Student: The target is the MJ1316 RNA cyclic group end recognition domain-containing protein from Cystobacterineae.

Target sequence: MSHERFTTSREVYHRIRWDERFNSREFSIGYDAHGETLEEMPFNAFVPDGEIPWHRVWYFKQRHHIVWDRRERLDLLDSSQPPPA

Starting nanobody: QWQLVESGGGLVQAGGSLRLSCTASGFTVSSNAMGWYRQTAGNEREWVAWILASGNTTYADSVKGRFTISRDNAKNTVYLQMNSLKPEDTAVYYCATFRRTGGRSTEYWGQGTPVTVSS

This is the structural model for those sequences.
Amino acid sequence: MSHERFTTSREVYHRIRWDERFNSREFSIGYDAHGETLEEMPFNAFVPDGEIPWHRVWYFKQRHHIVWDRRERLDLLDSSQPPPA
Amino acid sequence: QWQLVESGGGLVQAGGSLRLSCTASGFTVSSNAMGWYRQTAGNEREWVAWILASGNTTYADSVKGRFTISRDNAKNTVYLQMNSLKPEDTAVYYCATFRRTGGRSTEYWGQGTPVTVSS
Repeated sequence: MSHERFTTSREVYHRIRWDERFNSREFSIGYDAHGETLEEMPFNAFVPDGEIPWHRVWYFKQRHHIVWDRRERLDLLDSSQPPPA
Repeated sequence: QWQLVESGGGLVQAGGSLRLSCTASGFTVSSNAMGWYRQTAGNEREWVAWILASGNTTYADSVKGRFTISRDNAKNTVYLQMNSLKPEDTAVYYCATFRRTGGRSTEYWGQGTPVTVSS
């Protein structure tokens, strides 16, 4: 069975926030700061439904590894494995 | 090439105030989100305050109402004003920023400035 729906940034945020397996202090959020470069903030600095809309969230990083990436369609949140091919 | 240099740490009595500075080089503070972490011995660095390129600020719950992050774009410097200090604020304070290049995220940290709050 193929289950290919890519998770949304909102779904990823709420999993990290509420799933006890994750330590939110290990995470950072990358976002589009209007047109030049992506910026990054600590996960706990992000305000849901605030200044940064969900469609401008481009990646989540755990420690030093990007674990979700909108452009690359990467989702490793449940795994320490290399990104899917 | 990106560098951060903290200053302003020291010894202060509980209830006192201290202002930390973080001077950046290689980039402009007005165009990059950045902020402060702190670390006690044997523990991971803990996020304290963040300022977005837009100027909006956010704080850890433990420091809300006591600490204020700000910046002076002309001096390319970010500040942490720490008021009503408590012994539990004792830590080495680091300023930090993150740079995304080519699908990677690079962390830039200063050397740290120690703060001791005595009772």

Tutor: All structures and effects on binding here are computed, so treat them as plausible guesses rather than measurements.

Student: Numbering each chain sequentially, the binder's W50 rests on target M41, P42 and A45, and its F98 on target E40. What do W50I and F98K do?

Tutor: They bring a large predicted loss, with no reliable placement of the binder. Both aromatic rings go, probably costing packing, but their effects can't be separated.

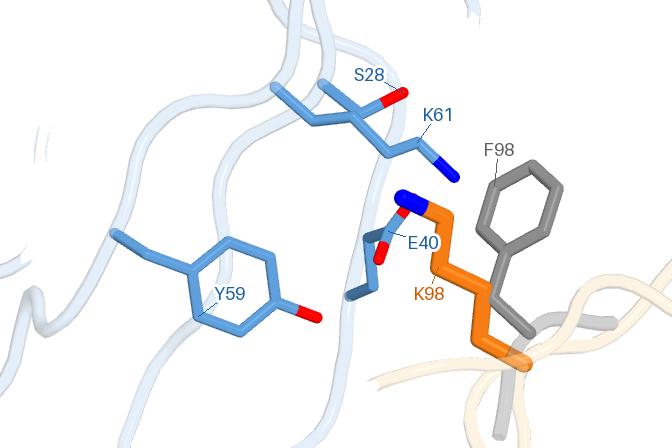
F98K overlaid on the earlier pose near target E40 and K61, with the old side chain gray, the new orange and target residues blue. Throughout, dashed lines are the polar contacts of just the one model drawn; the discussion ignores those that don't recur across predictions.

Student: Binder E107 forms a salt bridge with target K61 and a hydrogen bond with H64. What about E107S?

Tutor: Predicted affinity is essentially unchanged. Serine hydrogen-bonds to K61, perhaps compensating. The start remains the working design.

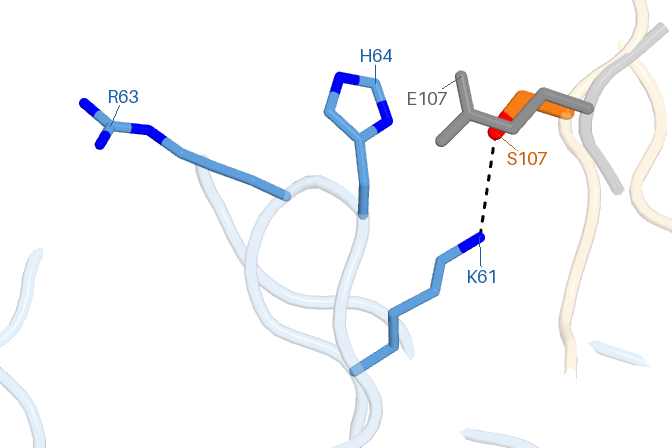
E107S beside target K61, R63 and H64.

Student: Binder L52 touches target M41. Suppose L52Y comes with F98R, beside target E40?

Tutor: That mutant is strongly disfavored by the calculation and has no dependable pose. Tyrosine may crowd its site, or arginine may replace the ring poorly.

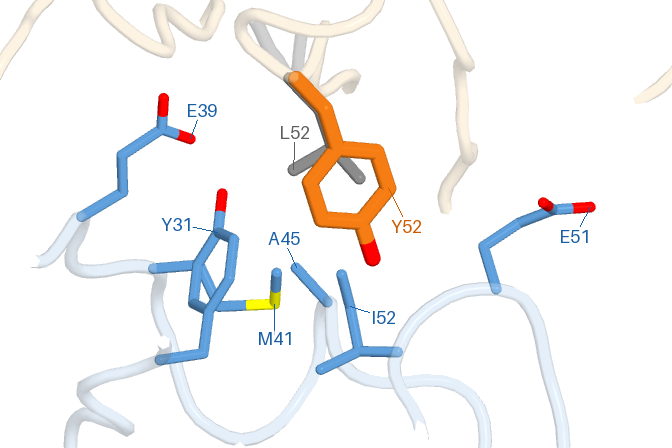
L52Y among target Y31, M41 and I52.

Student: And F98R with S105R? That serine hydrogen-bonds to target E40 and K61.

Tutor: Predicted affinity decreases sharply, and the binding geometry is uncertain. Every mutant with a positive charge at 98 has fared badly, though always alongside another mutation.

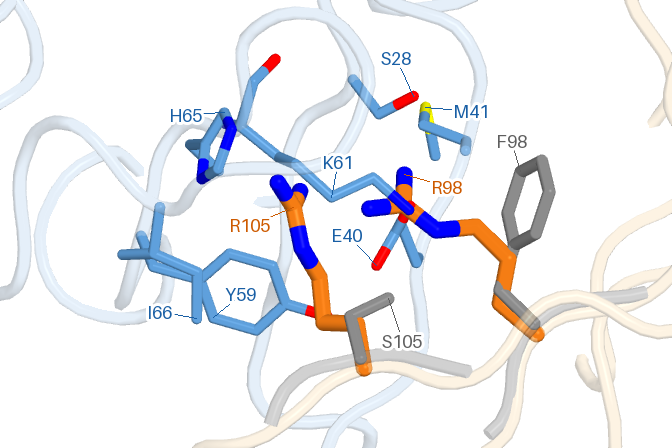
F98R and S105R overlaid on the earlier pose near target E40 and K61.

Student: What about L52R, at the contact with target M41, plus A53P, where alanine grazes target E39?

Tutor: A large predicted gain makes this the working design. R52 forms a salt bridge with target E39, hydrogen-bonds to Y31 and lies against Y31, M41 and I52, while P53 meets target E39. These contacts may outweigh the hydrogen bonds lost by binder A33 and S54, but neither mutation earns the credit alone.

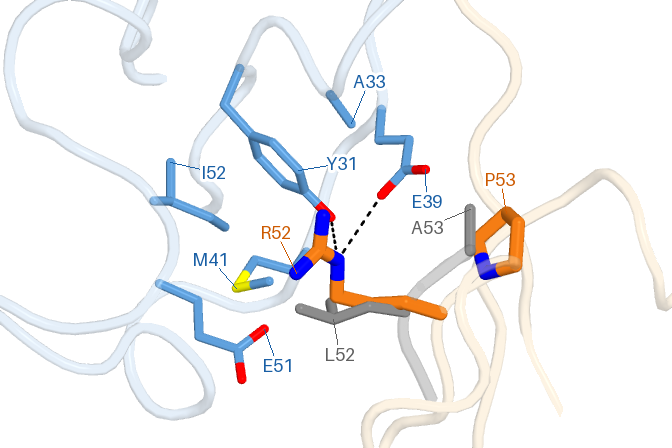
L52R and A53P with target Y31, E39, M41 and I52.

Student: Binder N56 hydrogen-bonds to target E51, and G103 brushes target I66. How do N56S and G103R fare?

Tutor: They are predicted to improve binding, and both are kept. Serine preserves the E51 bond, and arginine reaches target E72 with a salt bridge, which may contribute.

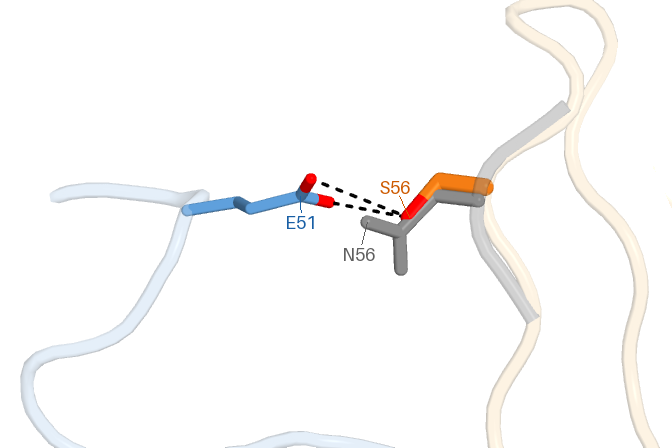
N56S beside target E51.

Student: Binder R52 now pairs with target E39 and E51, and E107 with target K61. What happens with R52H and E107A?

Tutor: They are predicted to destabilize the complex greatly. Neither replacement is likely to keep those salt bridges, but without a trustworthy pose the cause stays open.

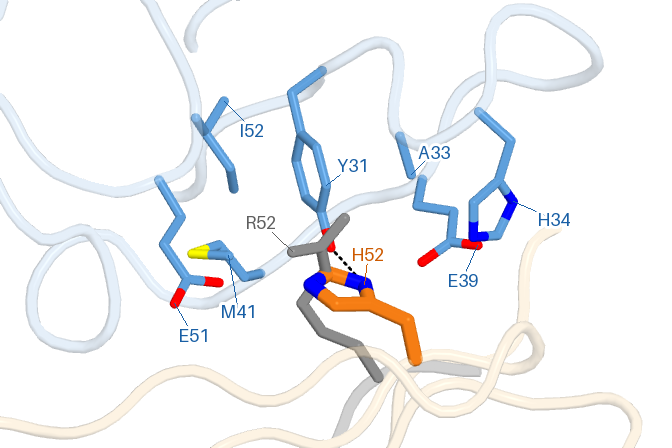
R52H near target Y31, E39 and E51.

Student: Binder W50 covers target M41 and P42 and bonds to the E40 backbone, while T58 skims target A45 and V47. What of W50F with T58N?

Tutor: The predicted loss is large. F50 still contacts target M41, P42 and A45, and N58 bonds to the A45 backbone. However, phenylalanine cannot donate tryptophan's hydrogen bond, and binder R52 and F98 lose some packing, suggesting a looser fit.

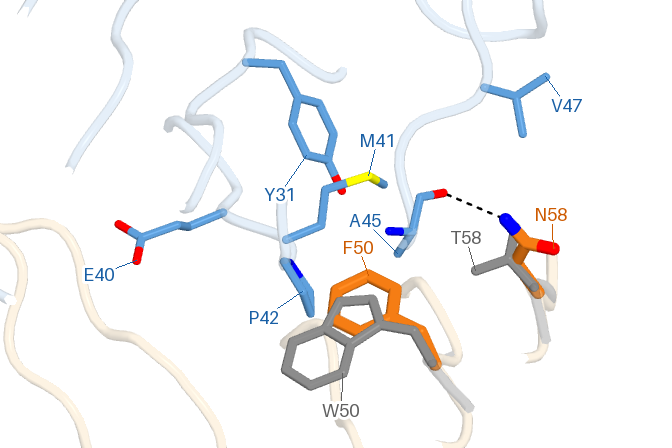
W50F and T58N with target M41, P42 and A45.

Student: Binder R100 leans on target Y59 and pairs with D69. What if R100W accompanies S105D, next to target E40 and K61?

Tutor: The calculation strongly disfavors the pair and finds no convincing arrangement. Tryptophan's bulk or aspartate's charge near E40 could be responsible.

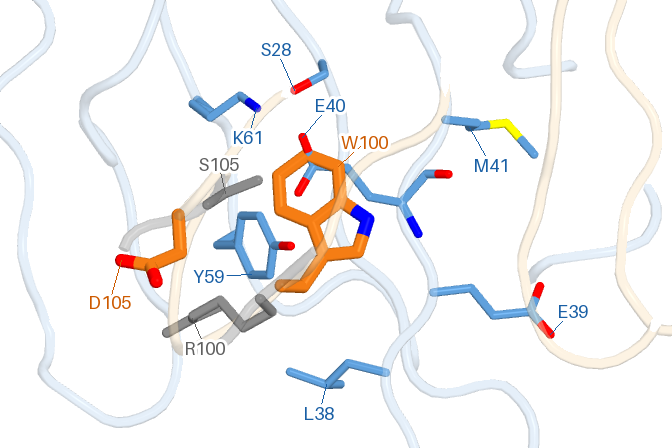
R100W and S105D overlaid on the earlier pose near target E40, Y59 and K61.

Student: Binder A33 only just reaches target E40. Does A33G matter?

Tutor: Predicted affinity increases, and G33 joins the working design. It makes no lasting contact itself. Binder W50 and T58 gain contacts with target A45, and F98 with target S28, although W50's hydrogen bond and some salt bridges disappear. Removing the methyl group may let the neighbors settle differently.

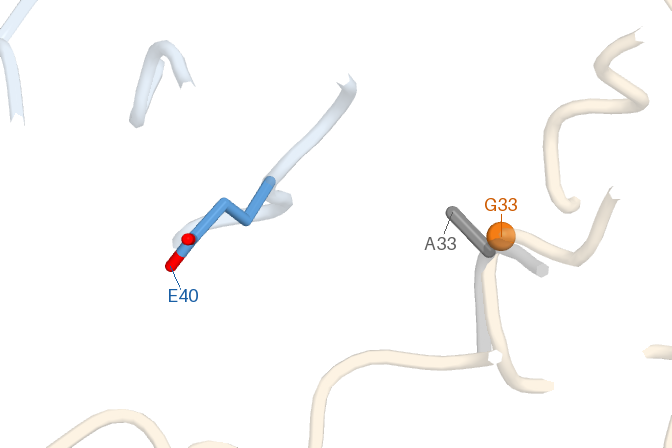
A33G beside target E40.

Student: How about S105Y alone, replacing the serine bonded to target E40 and K61?

Tutor: It is predicted to impair binding severely, leaving no clear pose. This single mutation suggests the site needs a small side chain.

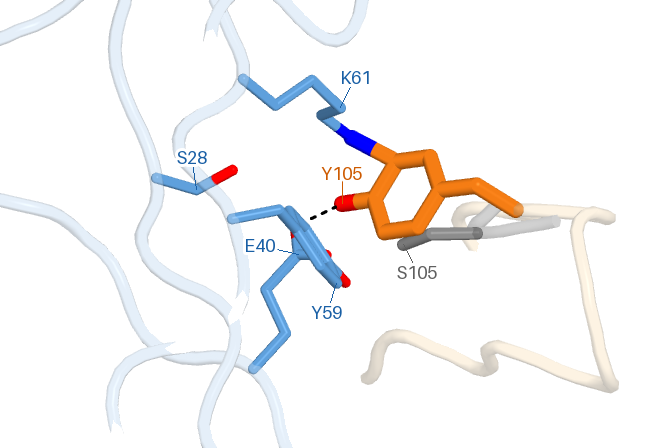
S105Y near target E40, Y59 and K61.

Student: Binder R103 now pairs with target D69, close to the positive R71. What if R103T joins S105R at that same serine?

Tutor: A large predicted loss follows, with the binder's placement unresolved. Arginine at 105 may be too big, though R103T could contribute.

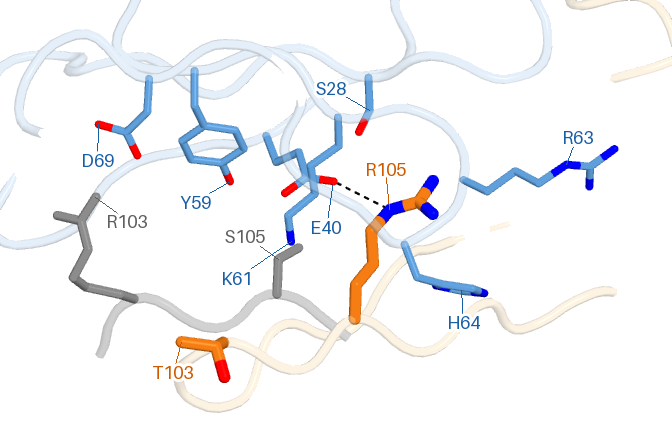
S105R and R103T with target E40, K61 and D69.

Student: And R103S with S105D, at those same contacts?

Tutor: Predicted affinity decreases steeply. S103 has no stable partner, and D105 touches target K61 but sits near the negative E40. Repulsion is plausible, so charge may matter at 105 as well as size.

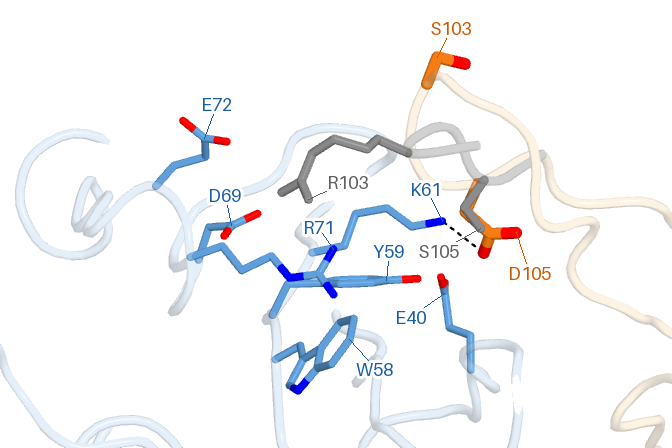
S105D and R103S with target E40, K61 and D69.

Student: Binder R52 engages target Y31, E39, M41, E51 and I52, while R100 touches target L38 and bonds to Y59. What do R52P and R100I do?

Tutor: Predicted binding is about level, so the working design stays. P52 hardly reaches target Y31, but I100 lies along target L38, E39 and E40, and binder R103 and E107 regain salt bridges. Those may offset the loss, so R52 appears replaceable in this combination.

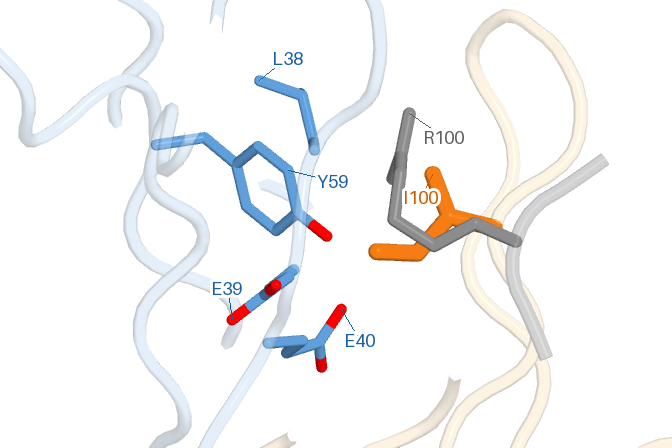
R100I with target L38, E39, E40 and Y59.

Student: And R100H alone, against target L38 and Y59?

Tutor: The calculation has no real preference, and R100 stays. Histidine contacts target L38, E39 and E40 and keeps the Y59 hydrogen bond, suggesting that packing counts for more than charge here.

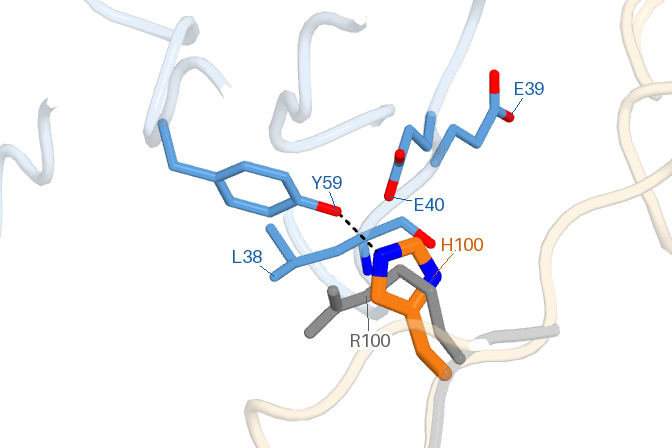
R100H with target L38, E39, E40 and Y59.

Student: Binder T58 bonds to the target's A45 backbone, and R103 pairs with target D69. What about T58I with R103Y?

Tutor: This mutant is predicted to destabilize the complex. I58 rests on target A45 and Y103 on target R71, while binder S56 loses its bond to target E51. The new packing probably fails to repay the lost polar contacts.

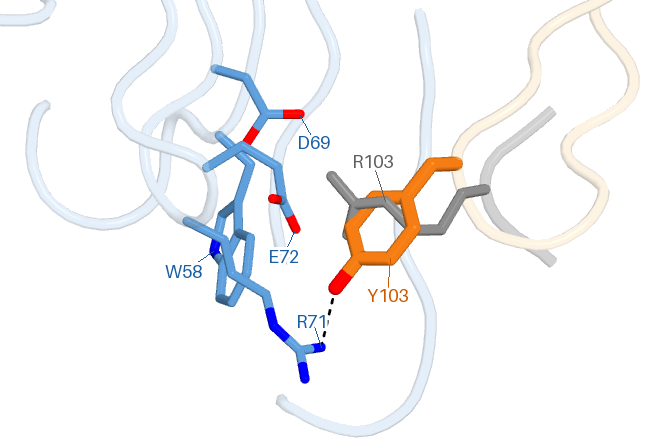
R103Y near target D69, R71 and E72.

Student: Which design comes out best overall?

Tutor: The one carrying A33G, L52R, A53P, N56S and G103R, a large predicted gain over the start, with a confidently modelled interface.

Its sequence: QWQLVESGGGLVQAGGSLRLSCTASGFTVSSNGMGWYRQTAGNEREWVAWIRPSGSTTYADSVKGRFTISRDNAKNTVYLQMNSLKPEDTAVYYCATFRRTGRRSTEYWGQGTPVTVSS

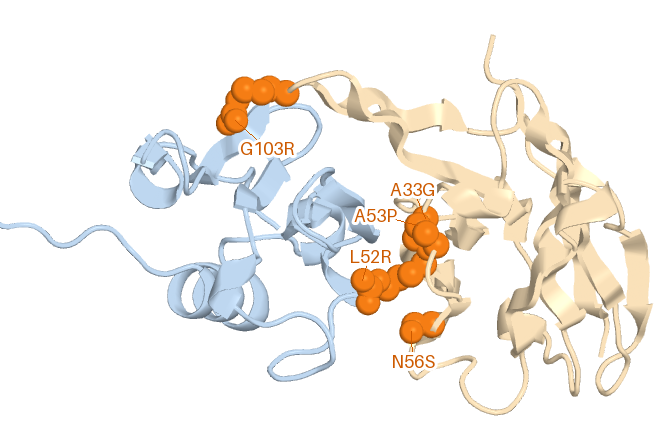
The final complex, with the target pale blue, the binder pale orange and mutated side chains as orange spheres.

Student: What does this target want from a binder?

Tutor: The predictions favor an aromatic core, with binder Y37, W47, W50 and F98 gathered around target P42 and its neighbors. They favor R52 together with P53 by the target's Y31 and acidic E39 and E51, and glycine at binder position 33.

Small hydroxyl side chains supply hydrogen bonds: S56 to target E51, T58 to the target's A45 backbone, and S105 to target E40 and K61. Arginine at 103 appears to suit target D69 or E72, while position 100 accepts arginine, histidine or, alongside P52, isoleucine.

The clearest thing to avoid is bulk at 105. Negative charge there, positive charge at 98 and smaller side chains at 50 are also disfavored, though that evidence comes only from paired mutations.